# Antibody Fv variants against a DUF4242 domain-containing protein

The target was a bacterial DUF4242 domain-containing protein: MQKYMVSHQLPSGLTREQICQVAEASQQGPEVLGYRSFINLSEGKAFCVLEADSREALAAWFDKLELPYDDIIPVEFEGERGVIEEVMALSTT

The starting Fv, numbered sequentially along each chain, was: VH: QVQLVQSGAEVKKPGASVKVSCKASGYNFDDLGMHWVRQAPGQGLEWMGYINPRFGFIKYNEKFKGKATMTSDTSASTAYMELSSLRSDDTAVYYCARYGRRYYAFAYWGQGTTVTVSS VL: DIVMTQSPSTLSASVGDRVTITCKASQSVSNDLAWYQQKPGKAPKLLISDASTLQSGVPSRFSGSGSGTEFTLTISSLQPDDFATYFCQQNYLAPYTFGQGTKLEIK

Modelled complex:
Amino acid sequence: MQKYMVSHQLPSGLTREQICQVAEASQQGPEVLGYRSFINLSEGKAFCVLEADSREALAAWFDKLELPYDDIIPVEFEGERGVIEEVMALSTT
Amino acid sequence: QVQLVQSGAEVKKPGASVKVSCKASGYNFDDLGMHWVRQAPGQGLEWMGYINPRFGFIKYNEKFKGKATMTSDTSASTAYMELSSLRSDDTAVYYCARYGRRYYAFAYWGQGTTVTVSS
Amino acid sequence: DIVMTQSPSTLSASVGDRVTITCKASQSVSNDLAWYQQKPGKAPKLLISDASTLQSGVPSRFSGSGSGTEFTLTISSLQPDDFATYFCQQNYLAPYTFGQGTKLEIK
Repeated sequence: MQKYMVSHQLPSGLTREQICQVAEASQQGPEVLGYRSFINLSEGKAFCVLEADSREALAAWFDKLELPYDDIIPVEFEGERGVIEEVMALSTT
Repeated sequence: QVQLVQSGAEVKKPGASVKVSCKASGYNFDDLGMHWVRQAPGQGLEWMGYINPRFGFIKYNEKFKGKATMTSDTSASTAYMELSSLRSDDTAVYYCARYGRRYYAFAYWGQGTTVTVSS
Repeated sequence: DIVMTQSPSTLSASVGDRVTITCKASQSVSNDLAWYQQKPGKAPKLLISDASTLQSGVPSRFSGSGSGTEFTLTISSLQPDDFATYFCQQNYLAPYTFGQGTKLEIK
């Protein structure tokens, strides 16, 4: 599986419970796994990192969950506290 | 109890339009989308698309783009599907359907609306 | 579009029989497969979601198995109420296609 960064514009009125339900769904499927999310409900923005076998598989998953998205982009590098590391593709084993 | 109640049977002439309604009760109407499925006489089932009122997102099966228009009225808890430029091969039973909350399969179905197109 | 092919198209059986219906996908659909029962003049009824998860209120004689491209619905001991048409459906990739149906008839 590969990591993808995904951007969302969120409608007003979403609750914490509703985004938690989506997060739970991201842990149920073998084809898509949620990794990390950054969410601001009052400004209507979310940035998520998910793992999937392809961009197309991740897009199909969002369609199934009826969740709009703006972009799905592969992650090449991750930075944490000023340290940049190359992202390695996850194996199925 | 989740219920989906559809509008009654329609008989139309070729070239007309029809608008089928699906009124939902027993859940928050805008939590999950409303899907539409057709079944021509003696035939299998075809998924037509969905509308999700919370996000305003609509997905059509490409086969039905230009034929079907899906809308909703959240204040009435009602989804609509309009079929335009009707032809005889649009004769079918049209179902609305909704996923179960924990599973992405159609746990809830309307009773079906028969649309008959005849000259 | 993912093509879902059911076999057999028609199945004749007696009360008490064990029956199996097969559904094959033209590409992997993971475990995103549902089984429905439909009686004449009625809407489909969901029996099984996620290939093997039995829905509430569905008798335990119904079971589902498989993943990827091949799936089965099994009725362990056929009852009179089970004579109907059965459909599989993939919910993996839109358009969410159905199999052509299997009509289960009394022998």

All structures and effects described were computed, not measured, and real binding may differ.

## Leucine in place of VH Tyr104

VH Tyr104 rested against target Lys64 and Leu65. With leucine there, the Fv was predicted to grip about as tightly as the starting design, which remained the parent sequence. In a shifted pose, leucine touched only Lys64, while new contacts with target Glu66 and Ala60 perhaps compensated.

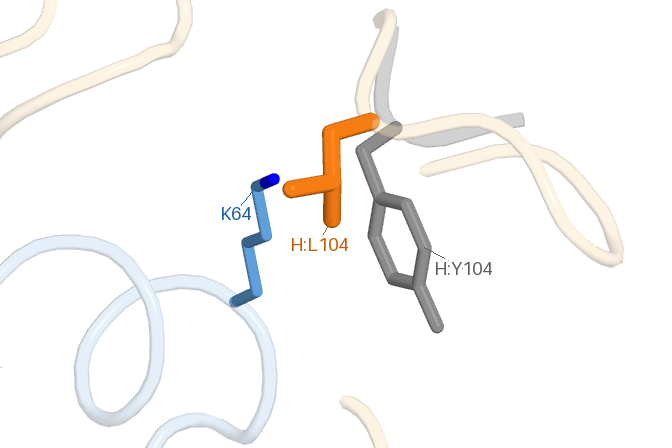
Leucine (orange) in place of VH Tyr104 (gray, overlaid on the new pose), beside target Lys64 (blue). Each close-up shows one of several predicted models, with close polar atoms joined by dashes; the text goes by what most predictions agree on, which may be fewer bonds.

## Tyrosine in place of VH Gly33, aspartate in place of VH Tyr99

The VH Gly33 backbone hydrogen-bonded to target Glu66, and VH Tyr99 grazed target Lys64 and Glu66. Together, the changes seemed to disfavor the modelled complex. No reliable pose emerged, but crowding or charge repulsion near Glu66 was plausible.

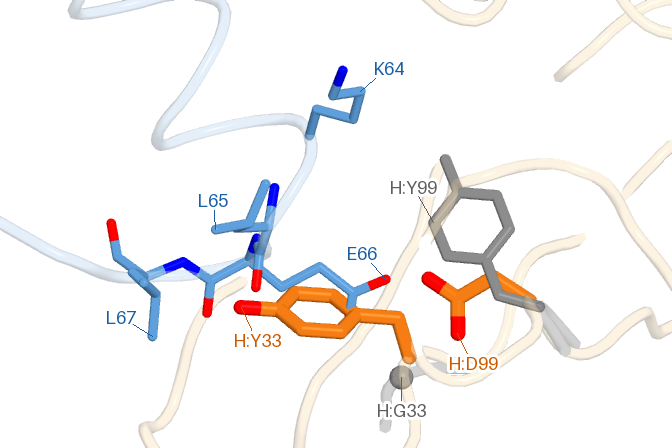
VH Tyr33 and Asp99, overlaid on the parent pose near target Lys64 through Leu67.

## Arginine in place of VH Tyr50

VH Tyr50 hydrogen-bonded to the target Asp63 backbone and lay against target Glu66. Arginine was expected to weaken binding. Its placement was uncertain, though a flexible, charged side chain may have been a poor substitute for the ring.

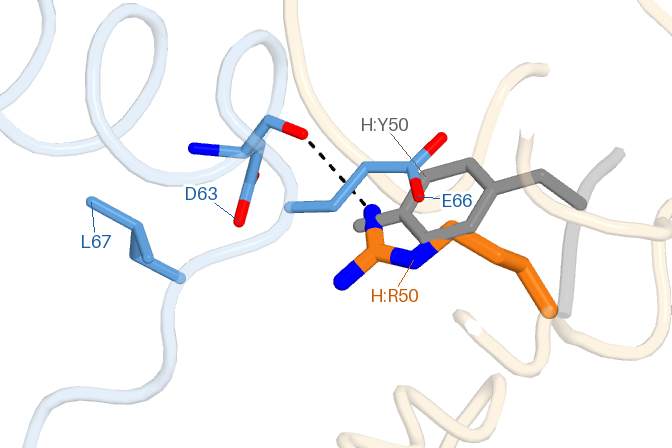
Arginine in place of VH Tyr50, with target Asp63, Glu66 and Leu67.

## Asparagine in place of VH Gly33

VH Gly33 held target Glu66 through its backbone. With asparagine there, the predicted grip loosened. The pose was unresolved, but both variants at this position were consistent with there being little room for a side chain.

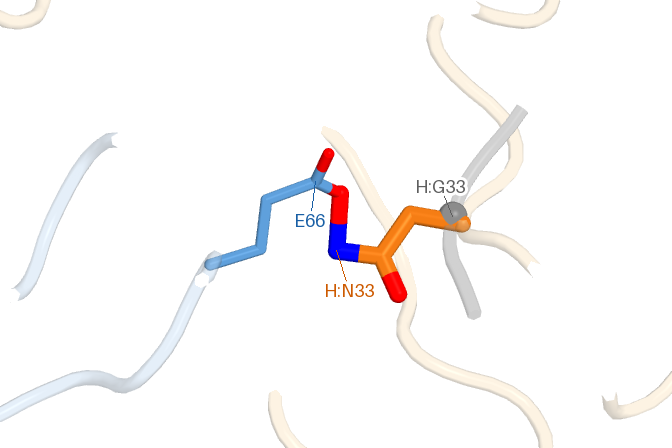
Asparagine in place of VH Gly33, with target Glu66.

## Glycine in place of VH Tyr50, isoleucine in place of VH Phe55

VH Tyr50 engaged target Asp63 and Glu66, while VH Phe55 covered target Pro11, Leu14, Leu67 and Pro68. Relative to the parent sequence, the pair was predicted to disfavor complex formation. Lost aromatic packing was a possible cause, with no dependable structure to confirm it.

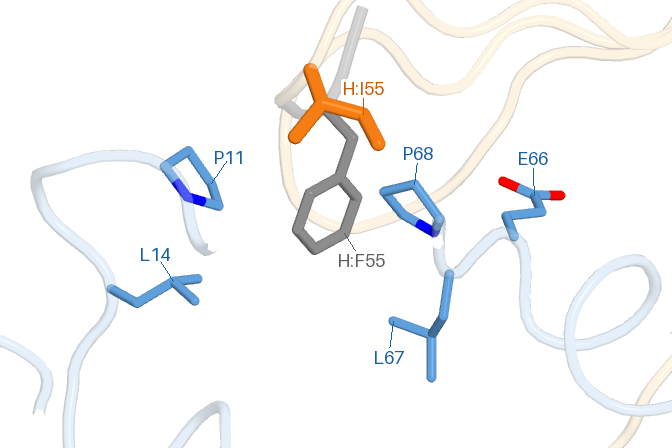
VH Ile55, overlaid on the parent pose near target Pro11, Leu14, Leu67 and Pro68.

## Threonine in place of VL Ala94

VL Ala94 had no consistent target contact. Threonine was expected to make binding much tighter, and it entered the parent sequence.

VL Thr94 nestled against target Asp63 and hydrogen-bonded to it through both backbone and side chain. Its hydroxyl, which alanine lacks, probably helped anchor this acidic residue. The pose also shifted: VH Tyr50 bonded to the target Glu66 backbone, VH Phe57 reached target Val22, and VL Gln27 bonded to target Glu56, while VH Phe55 left target Leu67.

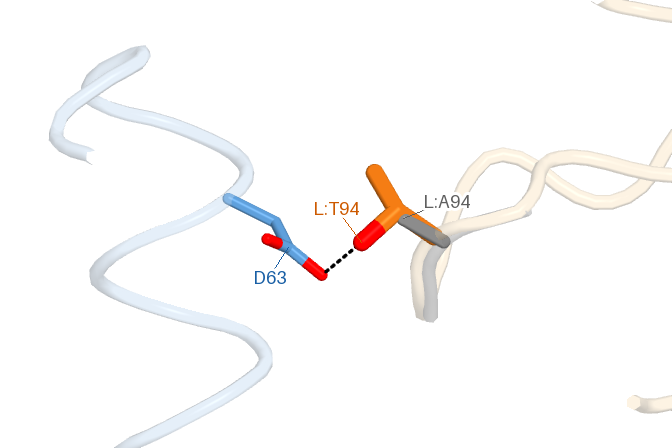
Threonine in place of VL Ala94 beside target Asp63, with the old binder overlaid on the new pose.

## Asparagine in place of VH Tyr104

VH Tyr104 now leaned only on target Lys64. With asparagine, the computed grip was about the same, and tyrosine stayed. Asparagine merely brushed Lys64, suggesting, as leucine had, that the ring contributed little.

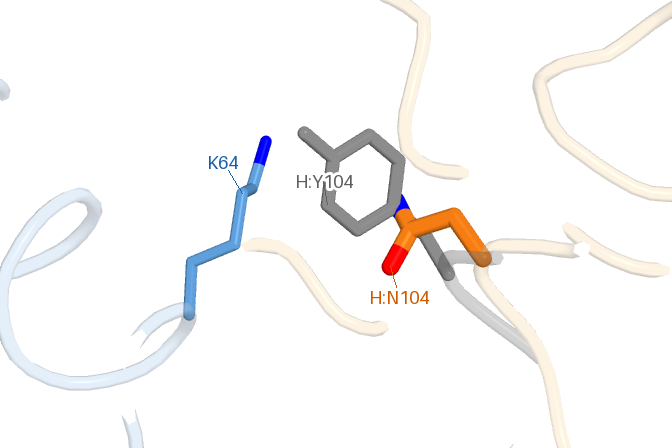
Asparagine in place of VH Tyr104, with target Lys64.

## Tyrosine in place of VH Asn52, aspartate in place of VL Asn31

VH Asn52 hydrogen-bonded to target Glu66, whereas VL Asn31 had no regular target partner. The pair seemed to favor the modelled complex, and both changes were kept.

VH Tyr52 traded that bond for packing against Glu66, which VH Tyr99 now also pressed against, and VH Tyr50 gained a hydrogen bond to the target Leu67 backbone. VL Asp31 made no lasting contact. Aromatic enclosure of Glu66 may have helped, but neither change was tested alone.

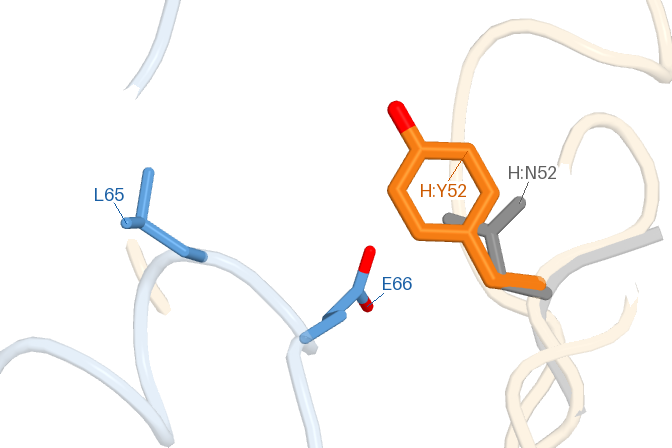
Tyrosine in place of VH Asn52, with target Leu65 and Glu66.

## Valine in place of VH Tyr50, glutamine in place of VH Tyr104

VH Tyr50 hydrogen-bonded to the target backbone at Glu66 and Leu67, and VH Tyr104 touched target Lys64. These changes were expected to weaken binding greatly. The Fv could not be placed reliably. Since position 104 had tolerated other residues, losing Tyr50 was the likelier cause.

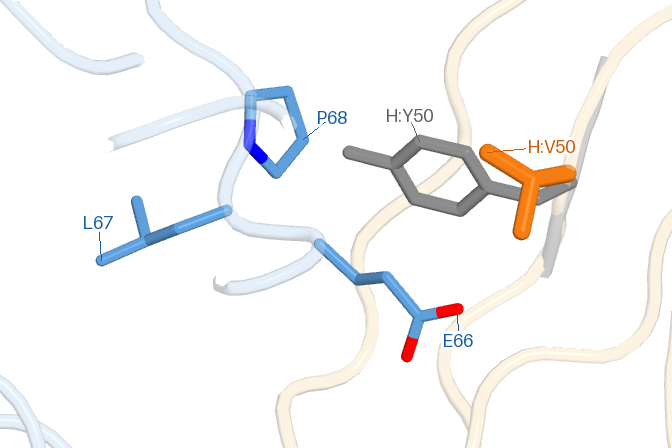
VH Val50, overlaid on the parent pose near target Glu66, Leu67 and Pro68.

## Phenylalanine in place of VL Tyr92

VL Tyr92 lay against target Glu56 and Ala60, hydrogen-bonding to the former. With phenylalanine, the predicted grip was similar, and the parent sequence stood. Only the Ala60 packing survived, so this bond to Glu56 appeared dispensable.

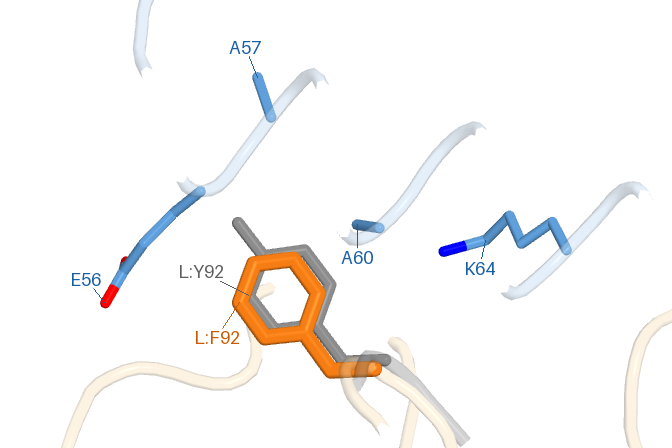
Phenylalanine in place of VL Tyr92, with target Glu56, Ala57, Ala60 and Lys64.

## Phenylalanine in place of VH Tyr50, glutamine in place of VL Leu93

VH Tyr50 bonded to the backbone of target Glu66 and Leu67, while VL Leu93 sat on target Glu56, Ala59 and Ala60. The pair was predicted to strongly disfavor complex formation, and gave no trustworthy pose. The missing hydroxyl, a polar amide facing the helix's alanines, or both could have been responsible.

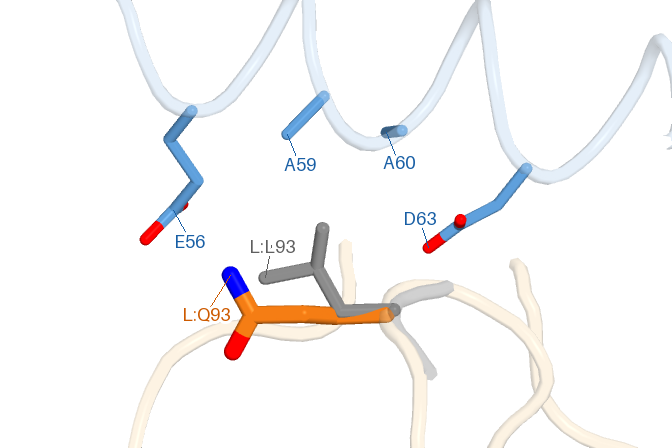
VL Gln93, overlaid on the parent pose near target Glu56, Ala59, Ala60 and Asp63.

## Methionine in place of VH Phe57

VH Phe57 contacted target Pro11, Val22, Leu67 and Pro68. Methionine was expected to make binding much weaker. The geometry was uncertain, but this nonpolar patch apparently needed a broad, rigid ring as well as hydrophobicity.

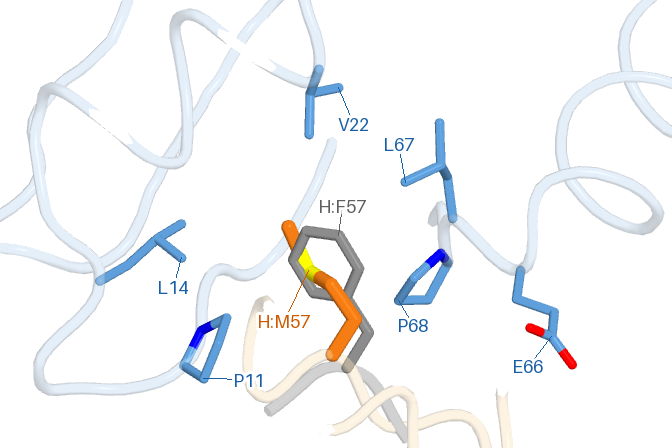
Methionine in place of VH Phe57, with target Pro11, Val22, Leu67 and Pro68.

## Histidine in place of VH Tyr50, arginine in place of VH Ile58

VH Tyr50 held the target backbone at Glu66 and Leu67, and VH Ile58 skimmed target Pro68. With both changes, the modelled grip was far looser. Histidine still lay against Glu66 but made neither backbone bond, and arginine found no stable partner. The lost bonds may have outweighed a new one from VL Tyr96 to the target Asp63 backbone, although arginine could also have hurt.

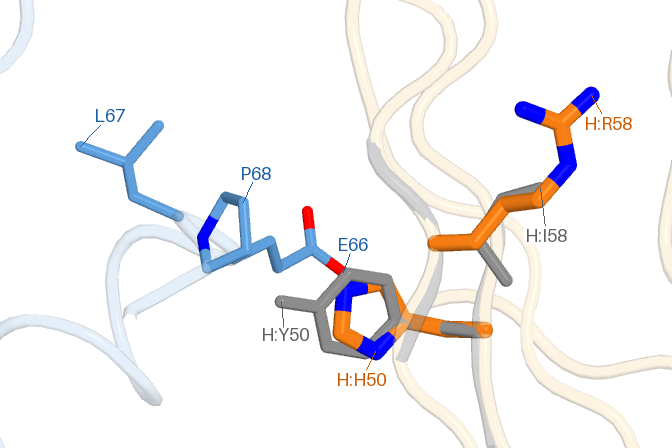
The changes to VH His50 and Arg58, with target Glu66, Leu67 and Pro68.

## Histidine in place of VH Leu32, aspartate in place of VH Arg102

VH Leu32 scarcely reached target Glu66, and VH Arg102 had no persistent contact. Together, the changes seemed to favor the computed complex, and both were carried forward. Neither new residue engaged the target more than before, so their own contacts did not explain the gain. Elsewhere, VH Tyr99 bonded to the target Asp63 backbone and settled against target Lys64, possibly an indirect effect.

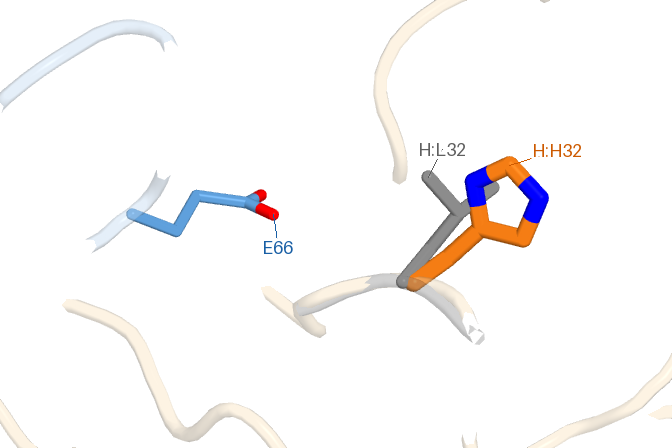
Histidine in place of VH Leu32, with target Glu66.

## Tyrosine in place of VH Phe55

VH Phe55 now lay across target Leu14, Gln18, Gln21 and Val22. Tyrosine was expected to leave binding about the same and was not adopted. It exchanged packing against Gln21 for a hydrogen bond to it, apparently an even trade.

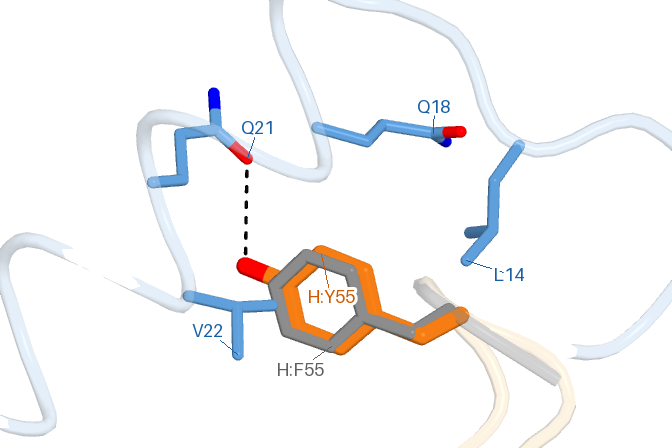
Tyrosine in place of VH Phe55, with target Leu14, Gln18, Gln21 and Val22.

## The resulting design and the target's preferences

The best design carried VH His32, Tyr52 and Asp102 with VL Asp31 and Thr94, and was predicted to bind far better than the start: VH: QVQLVQSGAEVKKPGASVKVSCKASGYNFDDHGMHWVRQAPGQGLEWMGYIYPRFGFIKYNEKFKGKATMTSDTSASTAYMELSSLRSDDTAVYYCARYGRDYYAFAYWGQGTTVTVSS VL: DIVMTQSPSTLSASVGDRVTITCKASQSVSDDLAWYQQKPGKAPKLLISDASTLQSGVPSRFSGSGSGTEFTLTISSLQPDDFATYFCQQNYLTPYTFGQGTKLEIK

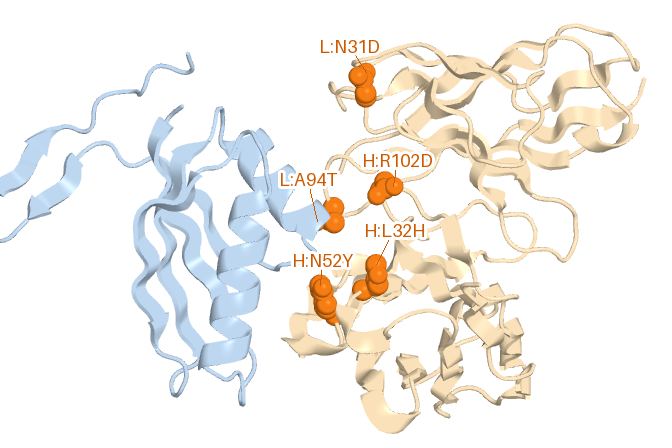
The final complex, with the target pale blue, the Fv pale orange and changed side chains as orange spheres.

The predictions favored anchoring target Asp63 and Glu66. Asp63 took a salt bridge from VH Lys59 and hydrogen bonds from VL Thr94, the only change that improved the design on its own. Glu66 was held by hydrogen bonds from VH Gly33, His35 and Tyr50, and flanked by VH Tyr52 and Tyr99. The target's nonpolar surfaces suited phenylalanine at VH 57, phenylalanine or tyrosine at VH 55, and possibly leucine at VL 93.

VH 104 and the VL Tyr92 hydroxyl tolerated change. The predictions argued against adding a side chain at VH 33, putting a flexible chain at VH 57, or replacing VH Tyr50, since every variant lacking that tyrosine fared worse.